The target is a DUF507 family protein from Clostridia.

Target sequence: MEGYYDLIGYLVSSAKELVVDPKLYGPLRLVDAVSRLVTLLEKEEKADSFLLSLKEEIDAGKFLVMTDEAAFISFLEELVMKMARQP

Starting binder: MKKTIYEKLQDSIERIASQPAIEVYIPVGDAELFLEFVEEYRKQGLITDEQAKEKEKMGKELLKKLKKRKKELQ

This is the structural model for those sequences.
């Protein structure tokens, strides 16, 4: 439960801070929060192969935010499509 | 004028460090992410090993300070 409170606090505080943050901070924090949530679920043996694959894609793609913003946006679109195609 | 990855990392850690003292979650989470970025960009060769060691030290020191502040406020 402790890890979930840290994640919830991060999300609540981020929602407030995003009013003044640069445009891409929100998307970055949101996808990283998904990765952290999957980690918490994995520790409880509740993360299926789809969620583990999602986490791998997020962890690989989130670093584009500093190197290629257009590629980062395309990466976000791919994640949305991945969720829409969930079996 | 395009910033280098090293300059972007410097801007990032300065922004994290400038958060108000009452912010207990955002700076911790952002500092943890910062350390992931430093390591990944070192692996990609976008910053030198010396630059990565410098930023890693800065990030770890900041993270330690932020976690202590979080504990004191809670």
């Amino acid at each position: 439960m402790e890890g979930y409170y840290d994640l919830i606090g991060y999300l609540v505080s981020s929602a407030k801070e995003l009013v003044v943050d640069p445009k891409l901070y929100g998307p970055l924090r949101l996808v990283d929060a998904v990765s952290r949530l999957v980690t918490l679920l994995e520790k409880e043996e509740k993360a299926d192969s789809f969620l583990l694959s999602l986490k791998e894609e997020i962890d690989a793609g989130k670093f584009l935010v500093m190197t290629d913003e257009a590629a980062f946006i395309s990466f976000l679109e791919e994640l949305v499509m991945k969720m829409a195609r969930q079996p | 004028m395009k910033k280098t990855i090293y300059e972007k990392l410097q801007d990032s850690i300065e922004r994290i460090a400038s958060q108000p003292a009452i912010e207990v979650y955002i700076p911790v989470g952002d500092a943890e992410l910062f350390l992931e970025f430093v390591e990944e960009y070192r692996k990609q060769g976008l910053i030198t090993d010396e630059q990565a060691k410098e930023k890693e030290k800065m990030g770890k020191e900041l993270l330690k300070k932020l976690k202590k502040r979080k504990k004191e406020l809670q």

All structures and binding changes here are computed predictions, not measurements.

Problem: The starting binder is our first reference. Its Arg15, Glu23 and Glu32 form salt bridges with the target's Asp21, Lys16 and Arg36, while its Tyr25 rests on target Asp6 and Gly9. Is binding predicted to improve with R15K, E23P, Y25W and E32D?

Solution: No, it worsens, so the reference stays. Binder Lys15 keeps its bridge and Trp25 adds target Tyr10, but the bridges to Lys16 and Arg36 vanish, a likely cost.

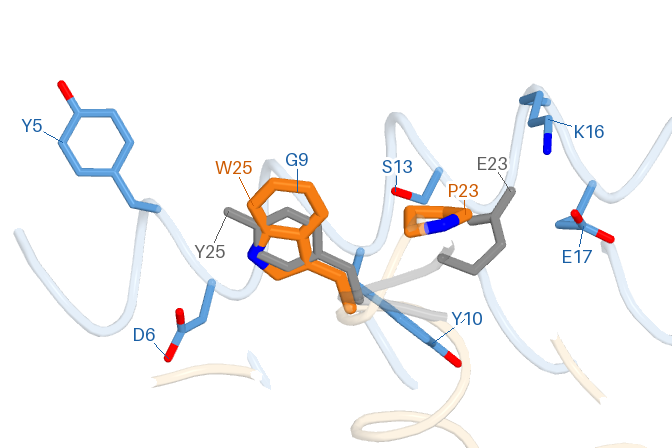
Y25W and E23P near target Asp6, Gly9, Tyr10, Ser13 and Lys16, with old side chains gray, new ones orange and target residues blue. Only one of the repeated predictions is pictured each time, with dashes for its possible hydrogen bonds; a bond that most other predictions lack is treated as absent in the text.

Problem: Binder Asp30 bonds to target Tyr10 and Arg29, and binder Glu40 touches Phe63. True or false: D30E with E40D would favor binding in the model.

Solution: False; the pair disfavors it. Glu30 keeps the salt bridge but loses the hydrogen bond to Tyr10 and nears the target's Asp21, which may repel it.

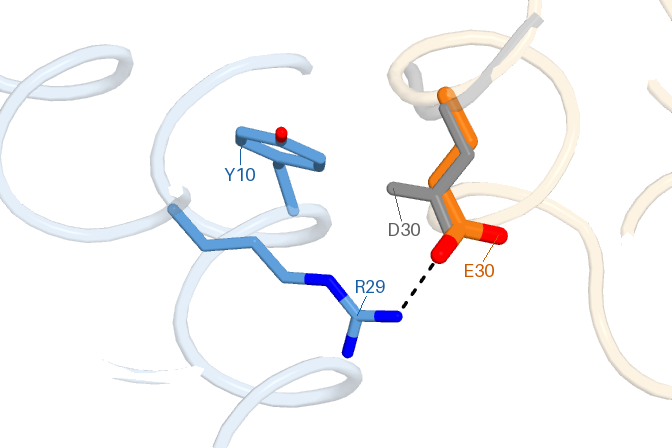
D30E beside target Tyr10 and Arg29.

Problem: Binder Leu33 lies against target Leu28, Asp32 and Lys62, while binder Leu46 grazes Thr67. True or false: the L33Q, L46F mutant is predicted to bind less tightly than the reference.

Solution: True. Phe46 leans on Thr67, and Gln33 hydrogen-bonds to Asp32 but leaves Lys62. A polar amide may suit this partly greasy spot poorly.

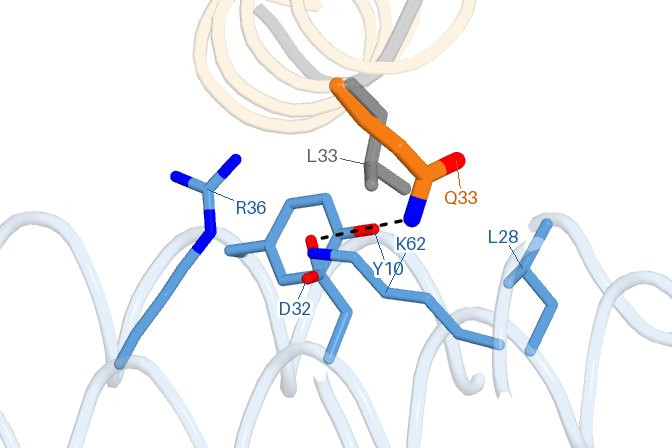
L33Q among target Leu28, Asp32 and Lys62.

Problem: Binder Ile26 touches target Ser13, Ser14 and Arg29, and the backbone of binder Gly29 hydrogen-bonds to Arg36. Do I26M and G29A improve predicted binding?

Solution: Yes, greatly, and this mutant becomes the reference. Met26 extends to target Tyr10 and Glu17, while Ala29 keeps the backbone bond and also meets Tyr10. Together they probably fill spare room, outweighing binder Asp30's lost bond to Tyr10.

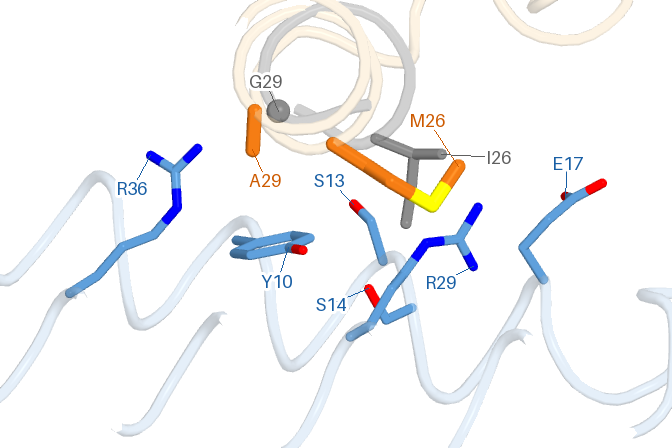
I26M and G29A with target Tyr10, Ser13, Ser14, Glu17, Arg29 and Arg36.

Problem: Binder Asp30, Glu32 and Glu36 pair with target Arg29, Arg36 and Lys62, and binder Phe37 nestles among Leu28, Phe63, Val65 and Met66. True or false: D30I, E32H, E36Q and F37L together would favor predicted binding.

Solution: False; they strongly disfavor it. All three salt bridges go, and Leu37 reaches only Phe63 and Met66. Both charge pairing and hydrophobic packing appear to suffer.

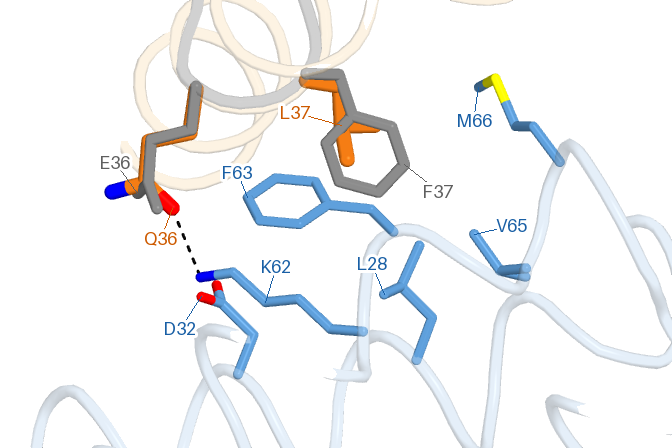
F37L and E36Q near target Leu28, Lys62, Phe63, Val65 and Met66.

Problem: Binder Ile5 touches target Met66 and Thr67, Ala29 meets Tyr10, Phe37 occupies its hydrophobic patch, and Leu46 skims Thr67. True or false: the I5L, A29V, F37W, L46V mutant is predicted to bind less tightly.

Solution: True, by a wide margin. Leu5 loses Met66, and Val29 loses the backbone bond to Arg36. Trp37, though larger, misses Leu28 and Val65, suggesting that shape matters more than bulk there.

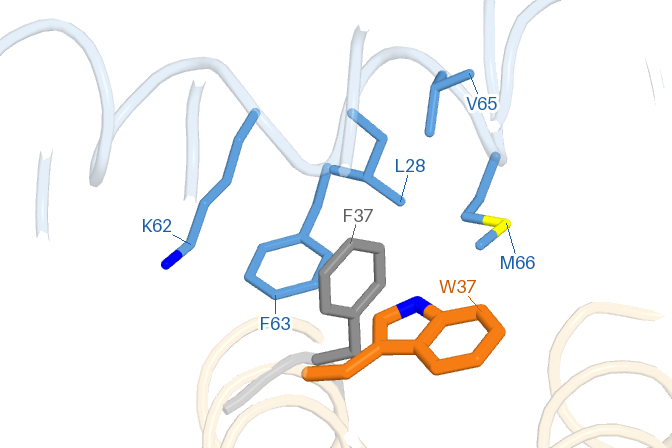
F37W against target Leu28, Phe63, Val65 and Met66.

Problem: Binder Leu9 contacts target Met66, and binder Glu23 bonds to Ser13 and Lys16. Is binding predicted to improve with L9Y and E23R?

Solution: No, it is far worse. The model cannot place this mutant reliably, so there are no trustworthy contacts to explain why.

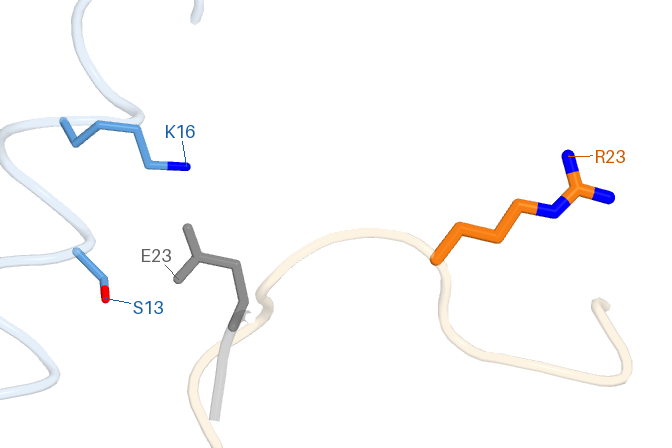
E23R, overlaid on the reference's pose, near target Ser13 and Lys16.

Problem: Binder Glu23 pairs with target Lys16, Tyr25 covers Asp6 and Gly9, and Phe37 and Glu40 both touch Phe63. True or false: E23R, Y25V, F37H and E40A would favor binding in the model.

Solution: False; they disfavor it sharply. Arg23 bridges to target Glu17 but faces the positive Lys16, Val25 leaves Asp6, and the more polar His37 loses Val65. Any of these could contribute.

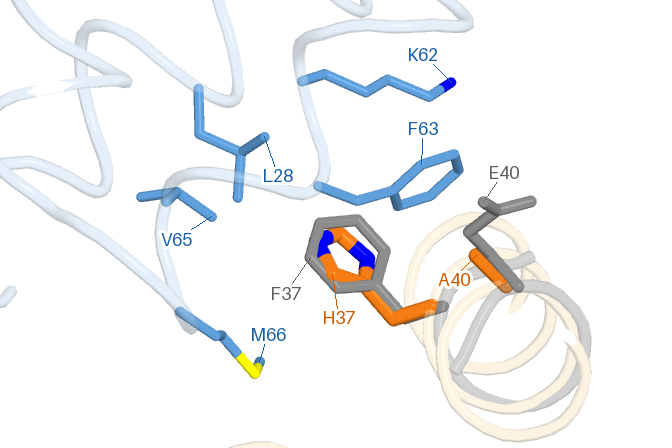
F37H and E40A near target Leu28, Phe63, Val65 and Met66.

Problem: Binder Ser12 brushes target Met66, Glu23 bonds to Ser13 and Lys16 near Glu17, and Lys2 and Met58 make no lasting contact. True or false: the K2P, S12W, E23D, M58I mutant is predicted to bind less tightly.

Solution: False; it binds more tightly and becomes the reference. Trp12 spans the target's Tyr25, Leu28 and Met66, while the shorter Asp23 keeps both bonds without crowding Glu17. Pro2 and Ile58 stay off the interface. Extra burial and less repulsion are plausible causes, though neither is isolated.

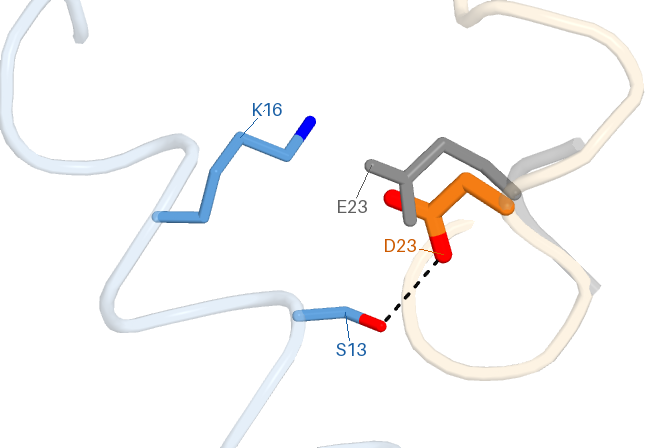
E23D beside target Ser13 and Lys16.

Problem: Binder Gln19 hydrogen-bonds to target Glu17, Tyr25 lies over Asp6 and Gly9, and Asp30 and Lys70 pair with Arg29 and Asp6. Do Q19Y, Y25F, D30G and K70H improve predicted binding?

Solution: No, they weaken it. Phe25 packs as before and Tyr19 bonds to target Asp21, but Gly30 and His70 give up their salt bridges, probably the larger effect.

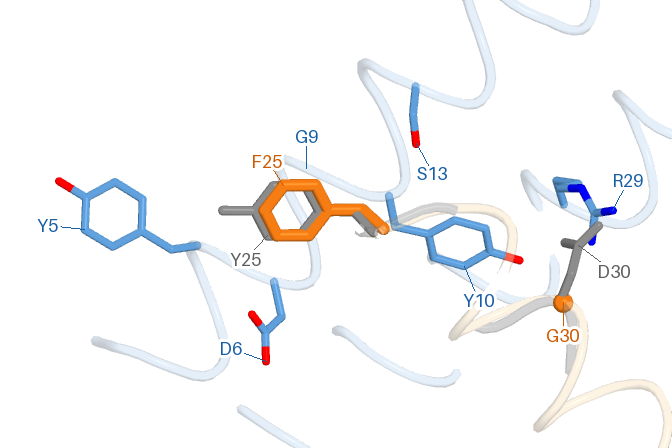
Y25F and D30G near target Asp6, Gly9 and Arg29.

Problem: Binder Gln19 holds target Glu17, Asp23 holds Ser13 and Lys16, Phe37 sits by Leu28 and Phe63, and Leu46 grazes Thr67. True or false: Q19N, D23K, F37Q and L46F would favor predicted binding.

Solution: False; they disfavor it heavily. Asn19 and Lys23 lose those bonds, and Gln37 retains only Phe63. Phe46's firmer contact with Thr67 apparently cannot compensate.

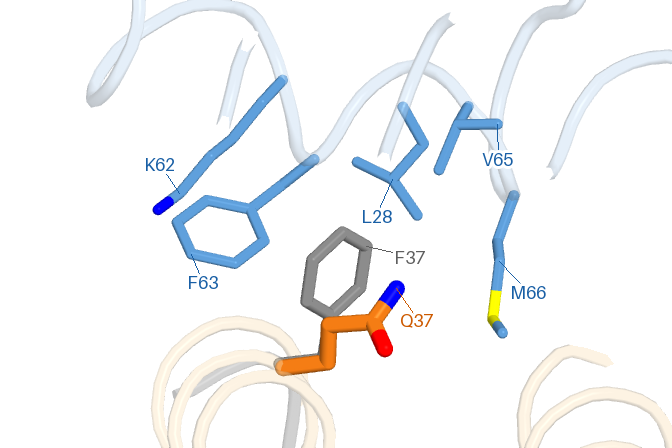
F37Q among target Leu28, Lys62, Phe63, Val65 and Met66.

Problem: Binder Leu9 touches target Met66, Arg15 bonds to Val20 and Asp21, Gln19 meets Glu17, and Met26 stretches from Tyr10 to Arg29. True or false: the L9Y, R15L, Q19R, M26L mutant is predicted to bind less tightly.

Solution: True, much less. Tyr9 still touches Met66, and Arg19 gains salt bridges, albeit near the target's positive Arg29. Leu15 cannot make polar bonds and Leu26 misses Ser14, both likely costs.

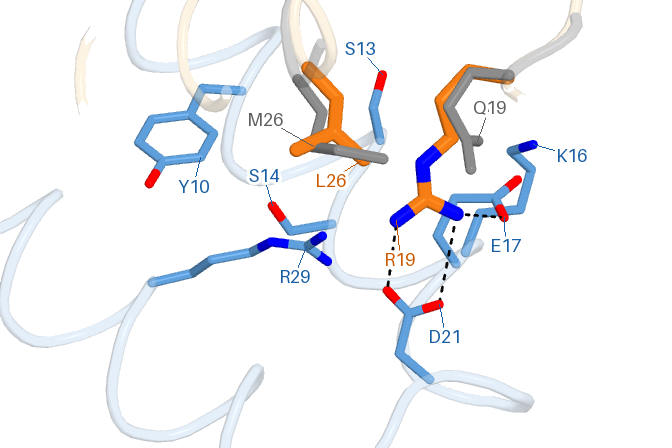
M26L and Q19R near target Tyr10, Ser14, Glu17, Asp21 and Arg29.

Problem: Binder Gln19 bonds to target Glu17, while Glu32, Glu36 and Lys70 pair with Arg36, Lys62 and Asp6. Is binding predicted to improve with Q19R, E32S, E36D and K70R?

Solution: No, it declines. Asp36 and Arg70 preserve their bridges, but Ser32 cannot, and Arg19 pairs with Glu17 while approaching target Lys16. The lost bridge and new repulsion may be responsible.

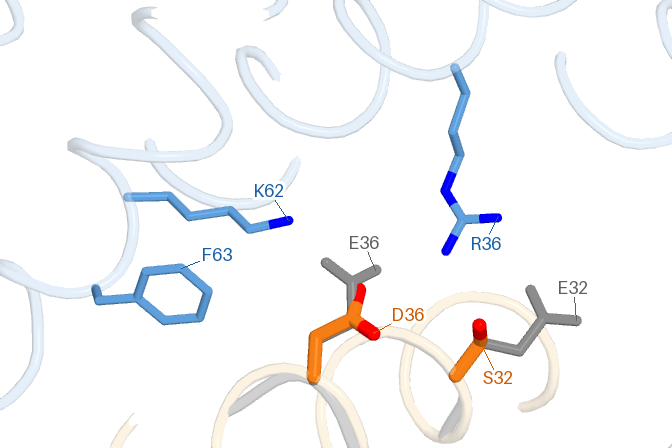
E36D and E32S near target Arg36, Lys62 and Phe63.

Problem: Binder Ile5 touches target Thr67, and Ala21 has no stable partner. True or false: I5M with A21E would favor binding in the model.

Solution: False; binding is about the same, and the reference stays. Met5 trades Thr67 for Met66, seemingly an even exchange, and Glu21 finds no partner either.

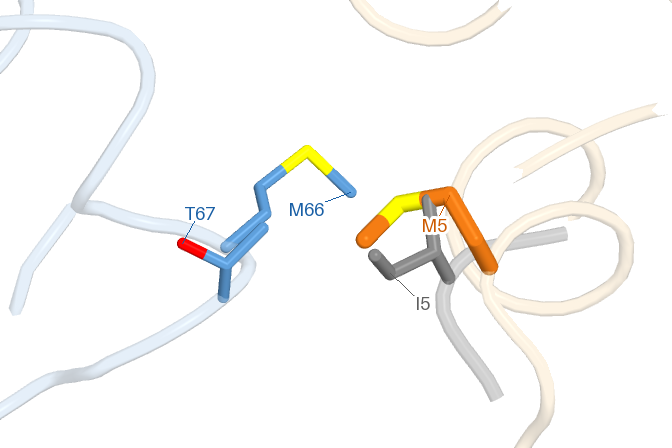
I5M beside target Met66 and Thr67.

Problem: Binder Arg15 pairs with target Asp21, Leu33 touches Leu28, Glu40 meets Phe63, and Tyr41 bonds to Phe63's backbone while contacting Met66 and Thr67. True or false: the R15Y, L33Y, E40W, Y41P mutant is predicted to bind less tightly.

Solution: True, far less. Tyr15 hydrogen-bonds to target Asp21 and Arg29, and Trp40 adds Thr67, but Tyr33 loses Leu28 and Pro41 keeps only Met66. Proline may also distort the binder's second helix.

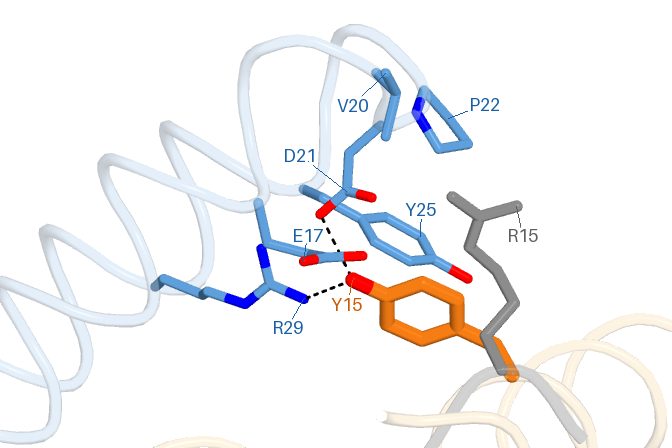
R15Y near target Val20, Asp21, Tyr25 and Arg29.

Problem: Binder Leu9 rests on target Met66, and binder Glu32 pairs with Arg36. Do L9I and E32F improve predicted binding?

Solution: No, they reduce it. Ile9 hardly reaches Met66, and Phe32 makes no lasting contact. Binder Ala29 also releases Arg36, so neglecting that arginine may be part of the cost.

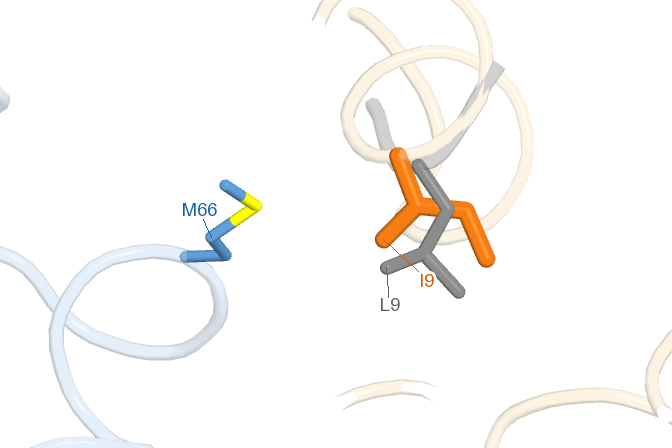
L9I beside target Met66.

Problem: Binder Ile5 touches target Thr67, Arg15 bonds to Val20 and Asp21, Tyr25 covers Asp6 and Gly9, and Glu32 pairs with Arg36. True or false: I5T, R15F, Y25W and E32Y would favor predicted binding.

Solution: False; they greatly disfavor it. Thr5 slips back, Phe15 touches only Glu17, Trp25 only Gly9, and Tyr32 nothing steadily. The missing polar bonds probably matter.

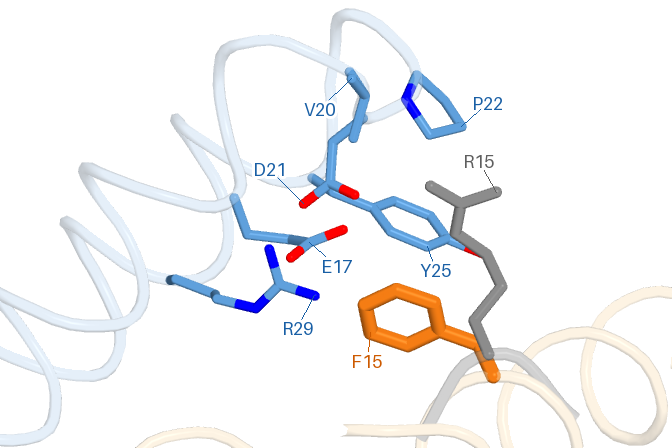
R15F near target Glu17, Val20, Asp21 and Tyr25.

Problem: Binder Arg15 and Asp23 form salt bridges with target Asp21 and Lys16. True or false: the R15Y, D23N mutant is predicted to bind less tightly.

Solution: False; binding is roughly equal, so the reference stays. Both bridges go, but Tyr15 hydrogen-bonds to target Asp21 and Arg29, and binder Met26 gains a backbone bond to Ser13. These may compensate, so neither bridge looks indispensable.

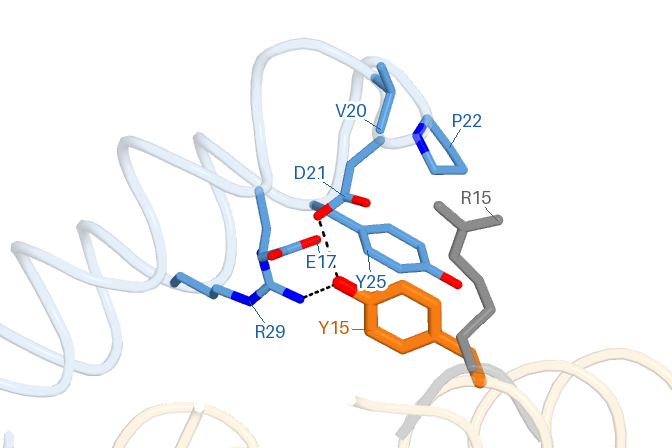
R15Y with target Asp21, Tyr25 and Arg29.

Problem: Binder Asp30 and Glu36 pair with target Arg29 and Lys62. Is binding predicted to improve with D30W and E36W?

Solution: No, it is far worse. Both tryptophans find packing, but the bridges disappear. Trp30 also takes over the target's Tyr25 and Leu28 from binder Trp12, suggesting competition for one site.

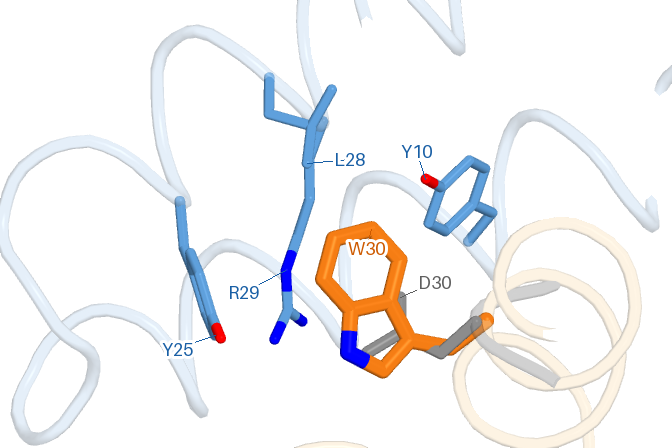
D30W near target Tyr25, Leu28 and Arg29.

The best design carries K2P, S12W, E23D, I26M, G29A and M58I, and is predicted to bind far better than the start.

Final binder: MPKTIYEKLQDWIERIASQPAIDVYMPVADAELFLEFVEEYRKQGLITDEQAKEKEKIGKELLKKLKKRKKELQ

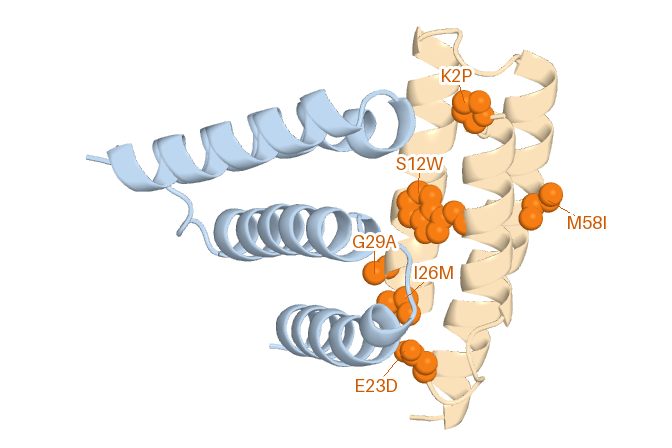
The final complex, target pale blue and binder pale orange, with mutated side chains as orange spheres.

The predictions favor a binder that covers the target's hydrophobic patch around Leu28, Phe63 and Met66 with Leu9, Trp12, Leu33, Phe37 and Tyr41. Every mutant replacing Phe37 fares far worse, though always alongside other mutations. Near target Tyr10, they favor the binder's long, flexible Met26 together with the small Ala29.

Around this packing, they favor acids at binder positions 30, 32 and 36, facing target Arg29, Arg36 and Lys62, and a positive residue at 70 for Asp6. Binder position 15 seems to need a hydrogen-bonding side chain, arginine or tyrosine, for target Asp21. Position 23 suits aspartate, with asparagine tolerated alongside Tyr15. The predictions discourage positive charge near target Lys16, proline at binder position 41, and trading the acids for bulky rings.